A leucine flanked by lysine, glutamine and glutamate side chains stood out on one helix of the site, a hydrophobic spot in an otherwise largely polar surface. The target was RNA polymerase subunit sigma-70 from Eubacteriales, possibly a single domain of it, and the binder was a nanobody (VHH).

Target sequence: MTREQLENYHDIIVRLKDLKTTIVTDSVKGSLDEYPYINHSVTLHGVRRDEKARQEVKLLEQEKDAIDGFIDGIEDVRVRNILDWKYRKGFGWNEIAAHSGRSISAEKEYSRRFFKRNLQK

Starting nanobody: QVQLQESGGGLVQAGGSLRLSCAASGYTPGILYMGWYRQAPGKEREFVAAITFPGTTLYADSVKGRFTISRDNAKNTVYLQMNSLKPEDTAVYYCAAEQLFRGRYNDYWGQGTQVTVSS

Co-folded model of the target and the binder:
């Protein structure tokens, strides 16, 4: 797990929401366009858009689960809280310091030492 | 913009192996994942395999255990190692990528490379 992987968490969450909306919308359009509904699933580049979105959801949910498992598996509660606040909740360092009751530099340094010990080079 | 270039297609006998490559060029920051789709004549394009930037993989059930997707250390090239090939694997194989750029998701596709598996 790298810091860059953790920083992608929010983008993954946003993309998952968009993909799930696409799946629902395209499935309903196929039903609603015909009364009875016309099944007009949107196709791009020879692939149904809802089918592509379902595969993307599977892929990105596996990535999200890997990040969640990494953070949730950290035994050091202080590090686990810092990483959860920073990367999953999207807090800035001011907010993290306020929640922890420690200084910004203390929490930055504590997490930096964890990354140095636990990241692949 | 991202450009995708496939290579490595060709004719191979059933039971044989082939390795496809896809190189991404242009503005590549923000690529979330790259992958492979394939299309046989008269069929819809179907998912084969994908790999995220961090290395998480997903495979279609029809290729699990036979195909392996990987990426190089530069993260701009993905490979599809295809083993134990069957005639039903005959298709045009397309590289695909998804990029987040300035709050928008962009889909990119290569031009395709033909894989033909003979009996």
């Amino acid at each position: 797990m790298t810091r860059e992987q953790l920083e992608n968490y929010h983008d993954i969450i946003v993309r998952l929401k968009d993909l799930k909306t696409t799946i629902v919308t395209d499935s309903v359009k196929g039903s609603l366009d015909e009364y009875p509904y016309i099944n007009h699933s949107v196709t791009l580049h020879g692939v149904r858009r809802d089918e592509k979105a379902r595969q993307e959801v599977k892929l990105l949910e596996q990535e999200k689960d890997a990040i969640d498992g990494f953070i949730d598996g950290i035994e050091d509660v202080r590090v686990r809280n810092i990483l959860d606040w920073k990367y999953r909740k999207g807090f800035g360092w001011n907010e993290i310091a306020a929640h922890s009751g420690r200084s910004i530099s203390a929490e930055k340094e504590y997490s930096r030492r964890f990354f140095k010990r636990n990241l692949q080079k | 913009q991202v450009q995708l270039q496939e290579s490595g297609g060709g004719l191979v006998q059933a039971g044989g192996s082939l390795r496809l490559s896809c190189a991404a060029s242009g503005y590549t920051p923000g690529i979330l994942y790259m992958g492979w789709y394939r299309q046989a004549p008269g069929k819809e394009r179907e998912f084969v395999a994908a790999i995220t930037f961090p290395g998480t993989t997903l495979y279609a059930d029809s290729v699990k255990g036979r195909f392996t997707i990987s990426r190089d250390n530069a993260k701009n090239t993905v490979y599809l190692q295809m083993n134990s090939l069957k005639p039903e694997d005959t298709a045009v194989y397309y590289c695909a990528a998804e990029q987040l750029f300035r709050g928008r998701y962009n889909d990119y596709w290569g031009q395709g490379t033909q894989v033909t598996v003979s009996s």

All structures and effects described here were predicted by a model, and none was checked by experiment. Residues are numbered sequentially along each chain, not by an antibody scheme. Each mutant was compared with the template, meaning the best design up to that point.

L100A shortened a leucine in the nanobody's CDR3. No contacts could be assigned to that leucine, because the starting design had no reliable placement on the target. The mutant ranked higher and became the template. It adopted a defined pose, with A100 against target D11, which suggested that a methyl group fitted beside this acidic residue more easily than a bulky hydrophobic side chain.

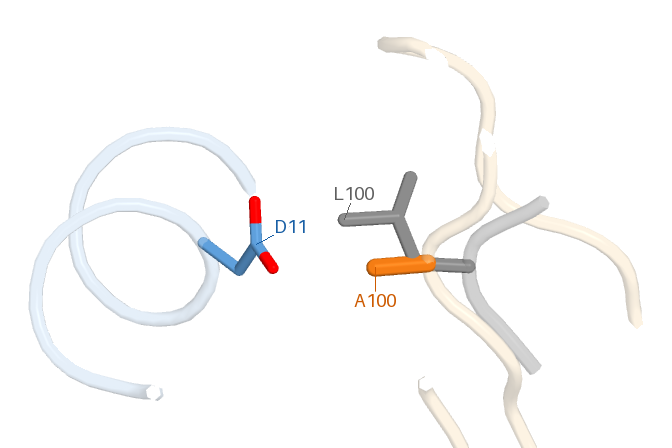
L100A beside target D11, with the old side chain in gray, the new one in orange and the target in blue. Only one of the repeated predictions is pictured each time, with dashes for its possible hydrogen bonds; the text counts only contacts that most of the models share.

In CDR3, Y105E replaced a tyrosine that lay against target D11, V14 and R15 and hydrogen-bonded to the backbone of D11 and R15. This mutant underperformed severely in silico, and its pose became uncertain. Glutamate probably gave up the ring's broad packing surface while bringing a negative charge close to D11.

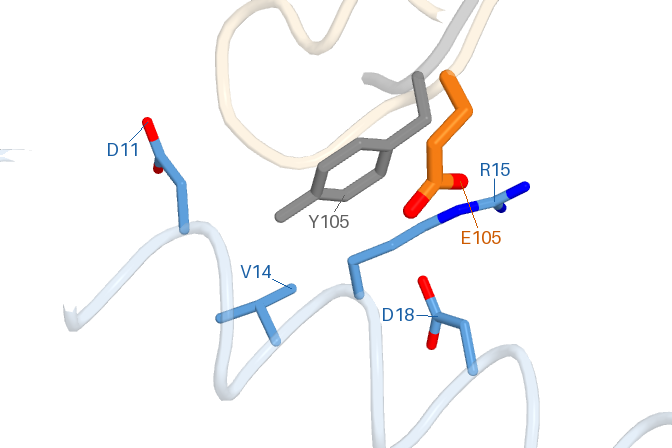
Y105E with target D11, V14, R15 and D18.

T52 in CDR2, which contacted target L59 and E63 and formed a hydrogen bond with the latter, was mutated in T52N. The mutant ranked far lower and could not be placed reliably. Asparagine can also donate hydrogen bonds, so the compact branched shape and methyl group of threonine may have been what suited a position between a leucine and a carboxylate.

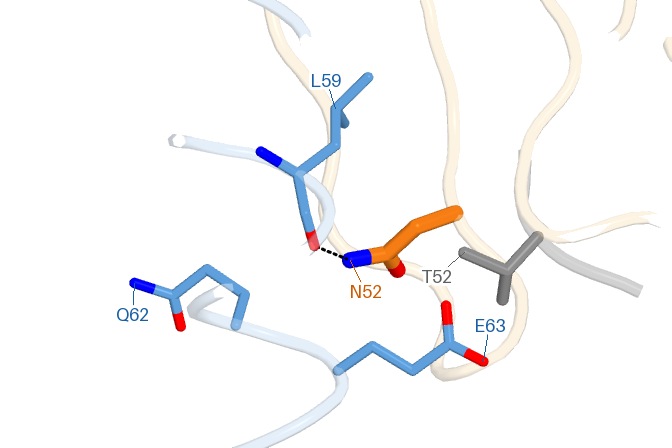
T52N with target L59, Q62 and E63.

F53E put a carboxylate in place of a CDR2 phenylalanine that rested on target E4. The result was inferior by the score, with no dependable binding geometry. Repulsion between the new glutamate and E4 was a plausible cause.

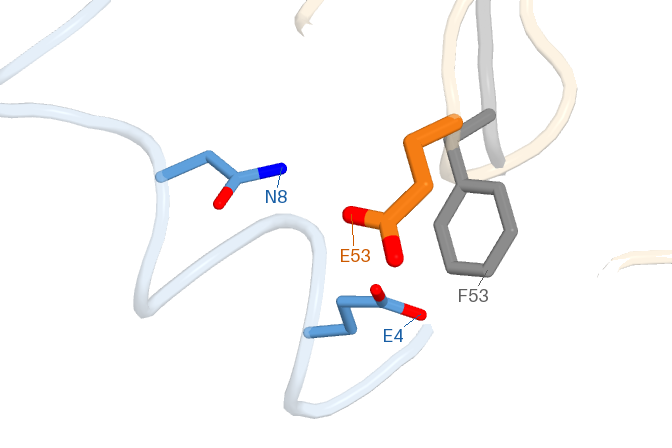
F53E near target E4 and N8.

The CDR1 mutation L32N exchanged a leucine in contact with target N8 for a polar residue of similar size. The modelled interface deteriorated sharply, to the point that no pose could be trusted. The position appeared to need a nonpolar side chain, perhaps because an amide is costly to shield from water without well-placed partners.

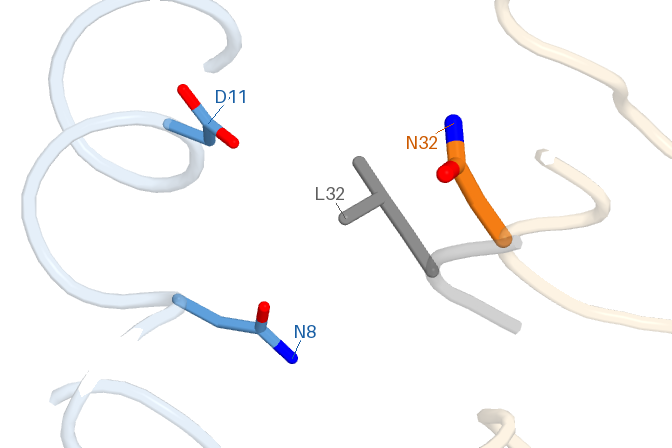
L32N near target N8 and D11.

P54S substituted serine for a CDR2 proline that touched target Q5 and E63. It outperformed the template in silico by a wide margin and was carried forward alongside L100A. S54 kept the Q5 contact and added a hydrogen bond to E63. Nearby, binder F53 gained packing against Q5 and a backbone hydrogen bond to it, and binder T56 came into contact with E63. Serine likely helped by offering a donor to the carboxylate and by freeing the loop from the constraint of the proline ring.

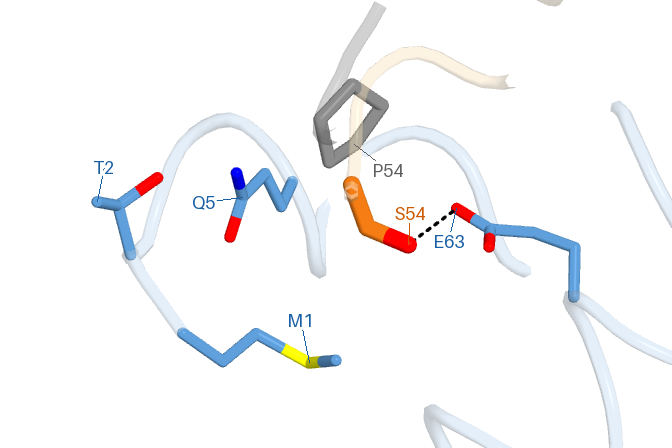
P54S with target M1, T2, Q5 and E63.

F53A removed the neighbouring aromatic ring. At this stage F53 lay against target E4 and Q5, with its backbone hydrogen-bonded to Q5. The mutation was predicted to stabilize the complex, and the template became F53A/P54S/L100A. A53 retained only the backbone bond, but its surroundings shifted. Binder L32 reached target L60, while S54 traded its Q5 contact for target M1 and added a backbone hydrogen bond to E63, from which binder T56 disengaged. The ring's packing was apparently dispensable, and removing it may have let CDR2 settle more favorably.

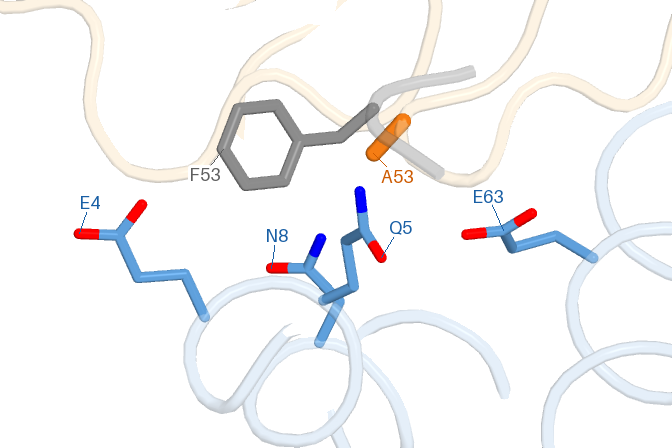
F53A with target E4, Q5, N8 and E63.

S54P returned proline to this background, replacing a serine that touched target M1 and bonded to E63 through side chain and backbone. The mutant ranked far below the template. Proline contacted Q5 and E63 but, having neither a hydroxyl nor a backbone NH, could donate no hydrogen bond. Binder T56 regained its bond to E63, whereas L32 left target L60 and the backbone of binder T57 lost a hydrogen bond to target Q62. This supported the inference that direct bonding from position 54 to E63 mattered.

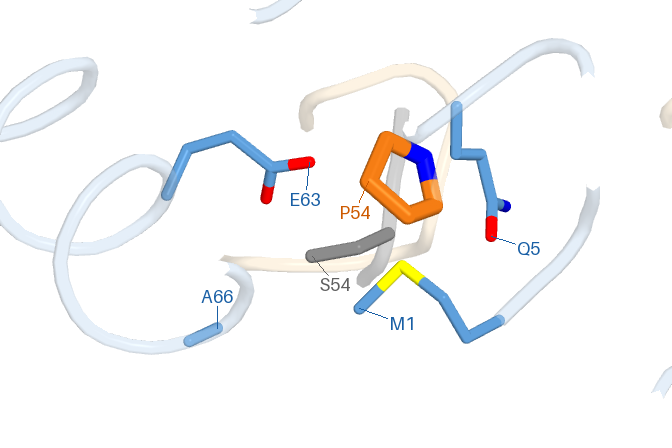
S54P with target M1, Q5, E63 and A66.

L58 in CDR2 spanned target Q55, K58 and L59, and L58I altered its branching without changing its size. The isomer was inferior by the score. I58 reached only L59, and the bond between the binder's T57 backbone and target Q62 disappeared. Branching closer to the backbone probably kept the side chain from spreading across the helix, so hydrophobicity alone did not seem sufficient.

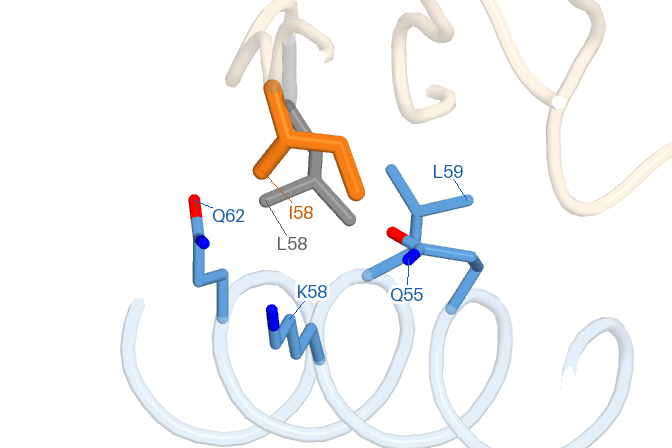
L58I with target Q55, K58, L59 and Q62.

S54H introduced an imidazole where the CDR2 serine contacted target M1 and hydrogen-bonded to E63. This mutant underperformed in silico. Histidine touched M1 and E63 and kept the backbone bond, but made no side-chain bond to the carboxylate. As with proline, binder T56 bonded to E63, while L32 and T57 lost their links to target L60 and Q62. The ring may have been too large to take over the role of the hydroxyl.

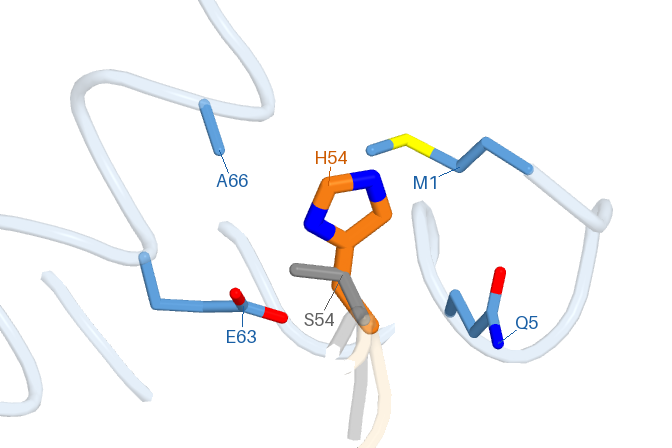
S54H with target M1, Q5, E63 and A66.

In CDR1, L32I changed a leucine that by then bridged target N8 and L60. The mutant ranked lower. I32 held on to L60 but exchanged N8 for target I12, and further away binder S54 and Y105 lost contact with target M1 and V14, respectively. Taken with L32N, this suggested that the shape of leucine mattered as well as its nonpolar character.

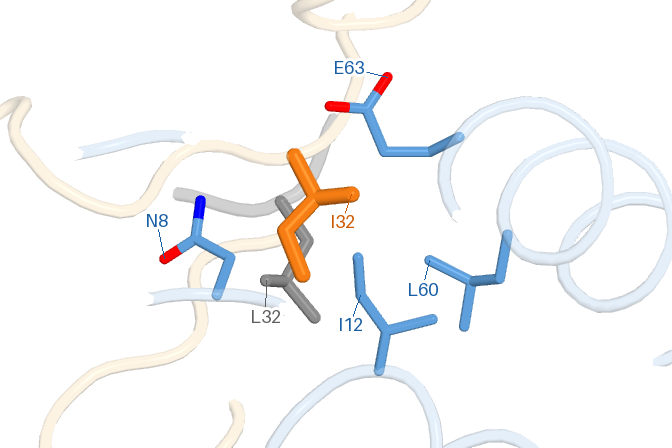
L32I with target N8, I12, L60 and E63.

Y105F deleted the hydroxyl of the CDR3 tyrosine, which bonded to the backbone of target D11 and R15 while the residue covered D11, V14 and R15. The ranking was essentially unchanged, and the template kept its tyrosine. F105 preserved all of the packing without the hydrogen bonds. Set against Y105E, the result pointed to the aromatic ring as the useful part of this residue.

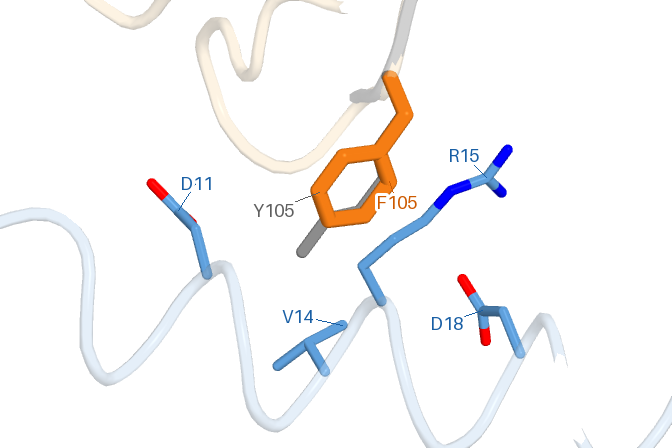
Y105F with target D11, V14, R15 and D18.

A50Y placed a large aromatic side chain at a CDR2 position where alanine touched target L59. It was predicted to destabilize the complex. Y50 contacted target Q55 as well as L59, binder S54 gained contact with target Q5, and T56 bonded to target E63. However, L32 parted from target L60, and the backbone bonds from S54 to E63 and from T57 to target Q62 were lost. The added bulk probably displaced the loop, at a cost that the new contacts did not repay.

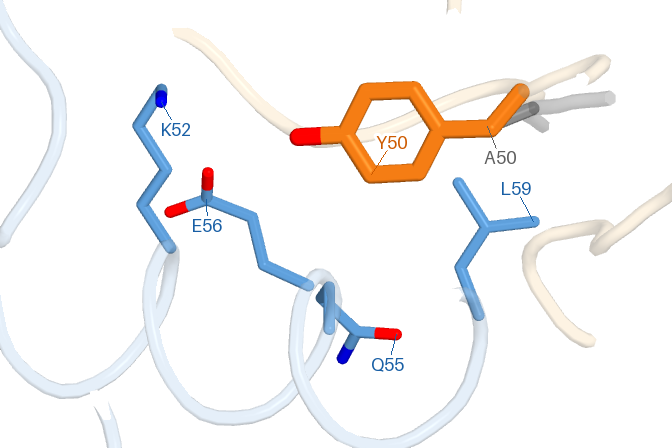
A50Y with target K52, Q55, E56 and L59.

D107 in CDR3 formed a salt bridge with target K52 but also sat near the like-charged target E56. D107Q neutralized and lengthened it, and the modelled interface deteriorated. Q107 made a hydrogen bond to K52, while framework Y37 gained contact with K52 and a hydrogen bond to target Q55. The salt bridge was seemingly worth more than these additions and any relief from repulsion, although the longer side chain could also have contributed.

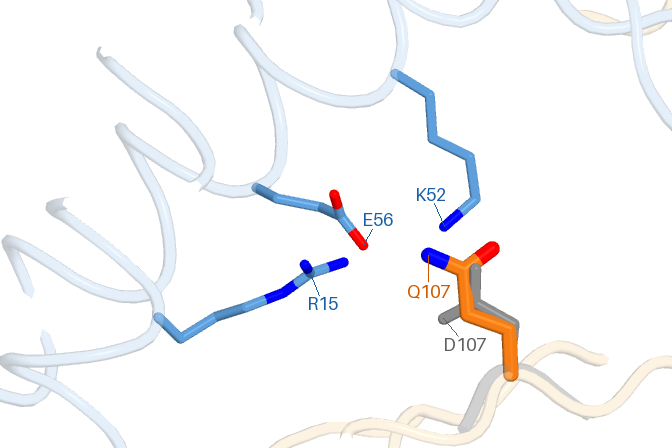
D107Q with target R15, K52 and E56.

L58N put a small amide in place of the CDR2 leucine lying across target Q55, K58 and L59. The mutant was greatly inferior by the score, and its orientation on the target was unresolved. Lysine and glutamine have nonpolar stems beneath their polar tips, and together with L59 these likely formed a surface that asparagine covered poorly.

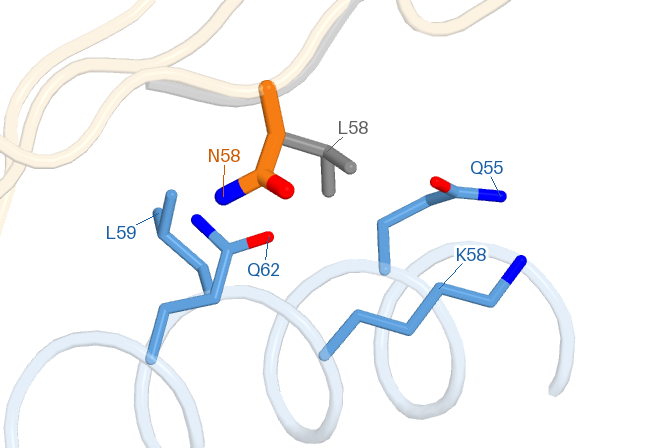
L58N laid onto the template's pose, with target Q55, K58, L59 and Q62.

With S54Q, a longer, flexible donor replaced the serine that met target M1 and hydrogen-bonded to E63. It ranked below the template. Q54 touched target M1, Q5 and E63 and kept the backbone bond, yet its amide did not bond to E63. Once again binder T56 bonded to E63, and L32 and T57 lost their links to target L60 and Q62. The resemblance to S54H implied that the donor here had to be short, and that wider contact was no substitute.

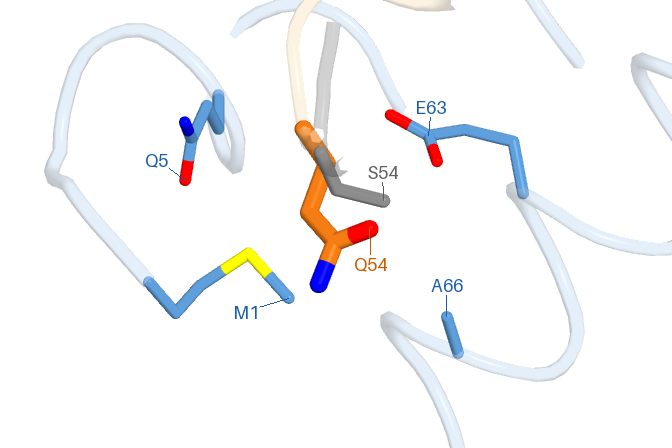
S54Q with target M1, Q5, E63 and A66.

Y33E altered a CDR1 tyrosine that hydrogen-bonded to target E56 and leaned against E56 and L59. The mutation was predicted to destabilize the complex strongly, and no trustworthy pose emerged. It presumably set a carboxylate against E56 while uncovering part of L59, though this mutant could not separate the effect of charge from the loss of the ring and its hydroxyl.

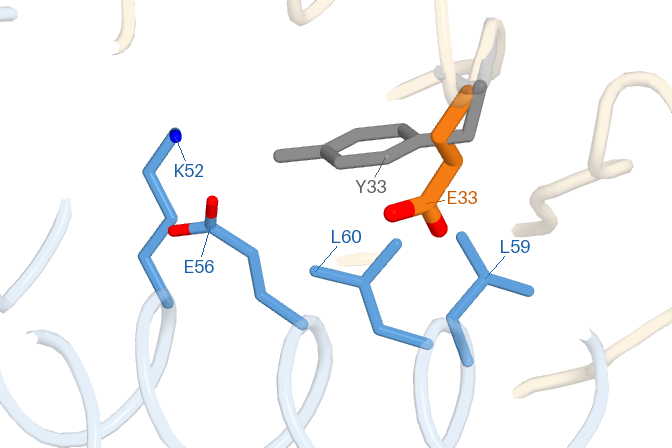
Y33E laid onto the template's pose, with target K52, E56, L59 and L60.

L58F enlarged the CDR2 leucine that contacted target Q55, K58 and L59 while keeping the position hydrophobic. The mutant underperformed heavily in silico. F58 retained K58 and L59 but moved from Q55 to target Q62. Binder T57 lost its backbone bond to Q62, and S54 no longer touched target M1. The ring may have crowded Q62, and together with the isoleucine and asparagine mutants it indicated a close fit to leucine.

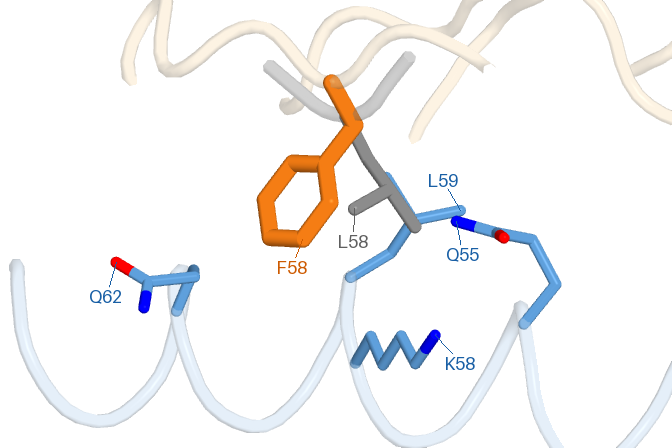
L58F with target Q55, K58, L59 and Q62.

The best design overall was F53A/P54S/L100A, which ranked far above the starting nanobody and had a confidently predicted interface.

Final nanobody: QVQLQESGGGLVQAGGSLRLSCAASGYTPGILYMGWYRQAPGKEREFVAAITASGTTLYADSVKGRFTISRDNAKNTVYLQMNSLKPEDTAVYYCAAEQAFRGRYNDYWGQGTQVTVSS

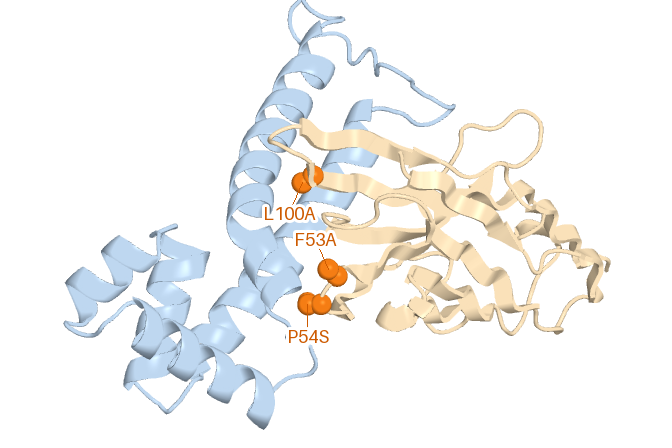
The whole final complex, with the target in pale blue, the nanobody in pale orange and the side chains of A53, S54 and A100 as orange spheres.

The predictions favored a binder that fitted CDR1 and CDR2 closely against the target helix running from K52 to E63. Target L59 was surrounded by binder Y33, A50, T52 and L58, and the preferred residues were a tyrosine able to bond to target E56, a small alanine, a threonine able to bond to target E63, and leucine specifically. Leucine was also preferred at binder position 32, between target N8 and L60. Position 54 did best with serine, a short donor that engaged E63 through side chain and backbone, and alanine was favored over the larger residues tried at positions 53 and 100.

In CDR3, the models favored an aromatic ring at position 105, with or without a hydroxyl, over target D11, V14 and R15, and an acidic residue at 107 opposite target K52. Binder E98 formed a salt bridge with R15, and framework Y37, E44, R45 and W109 met the target's H45–R48 loop, but their contributions were not probed by mutation. The changes to avoid were glutamate facing target E4, D11 or E56, asparagine at binder positions 32, 52 or 58, altered branching at 32 or 58, proline at 54, and extra bulk at 50, 54 or 58. Such bulk brought new local contacts but consistently cost the backbone hydrogen bond from binder T57 to target Q62, and the mutants ranked lower.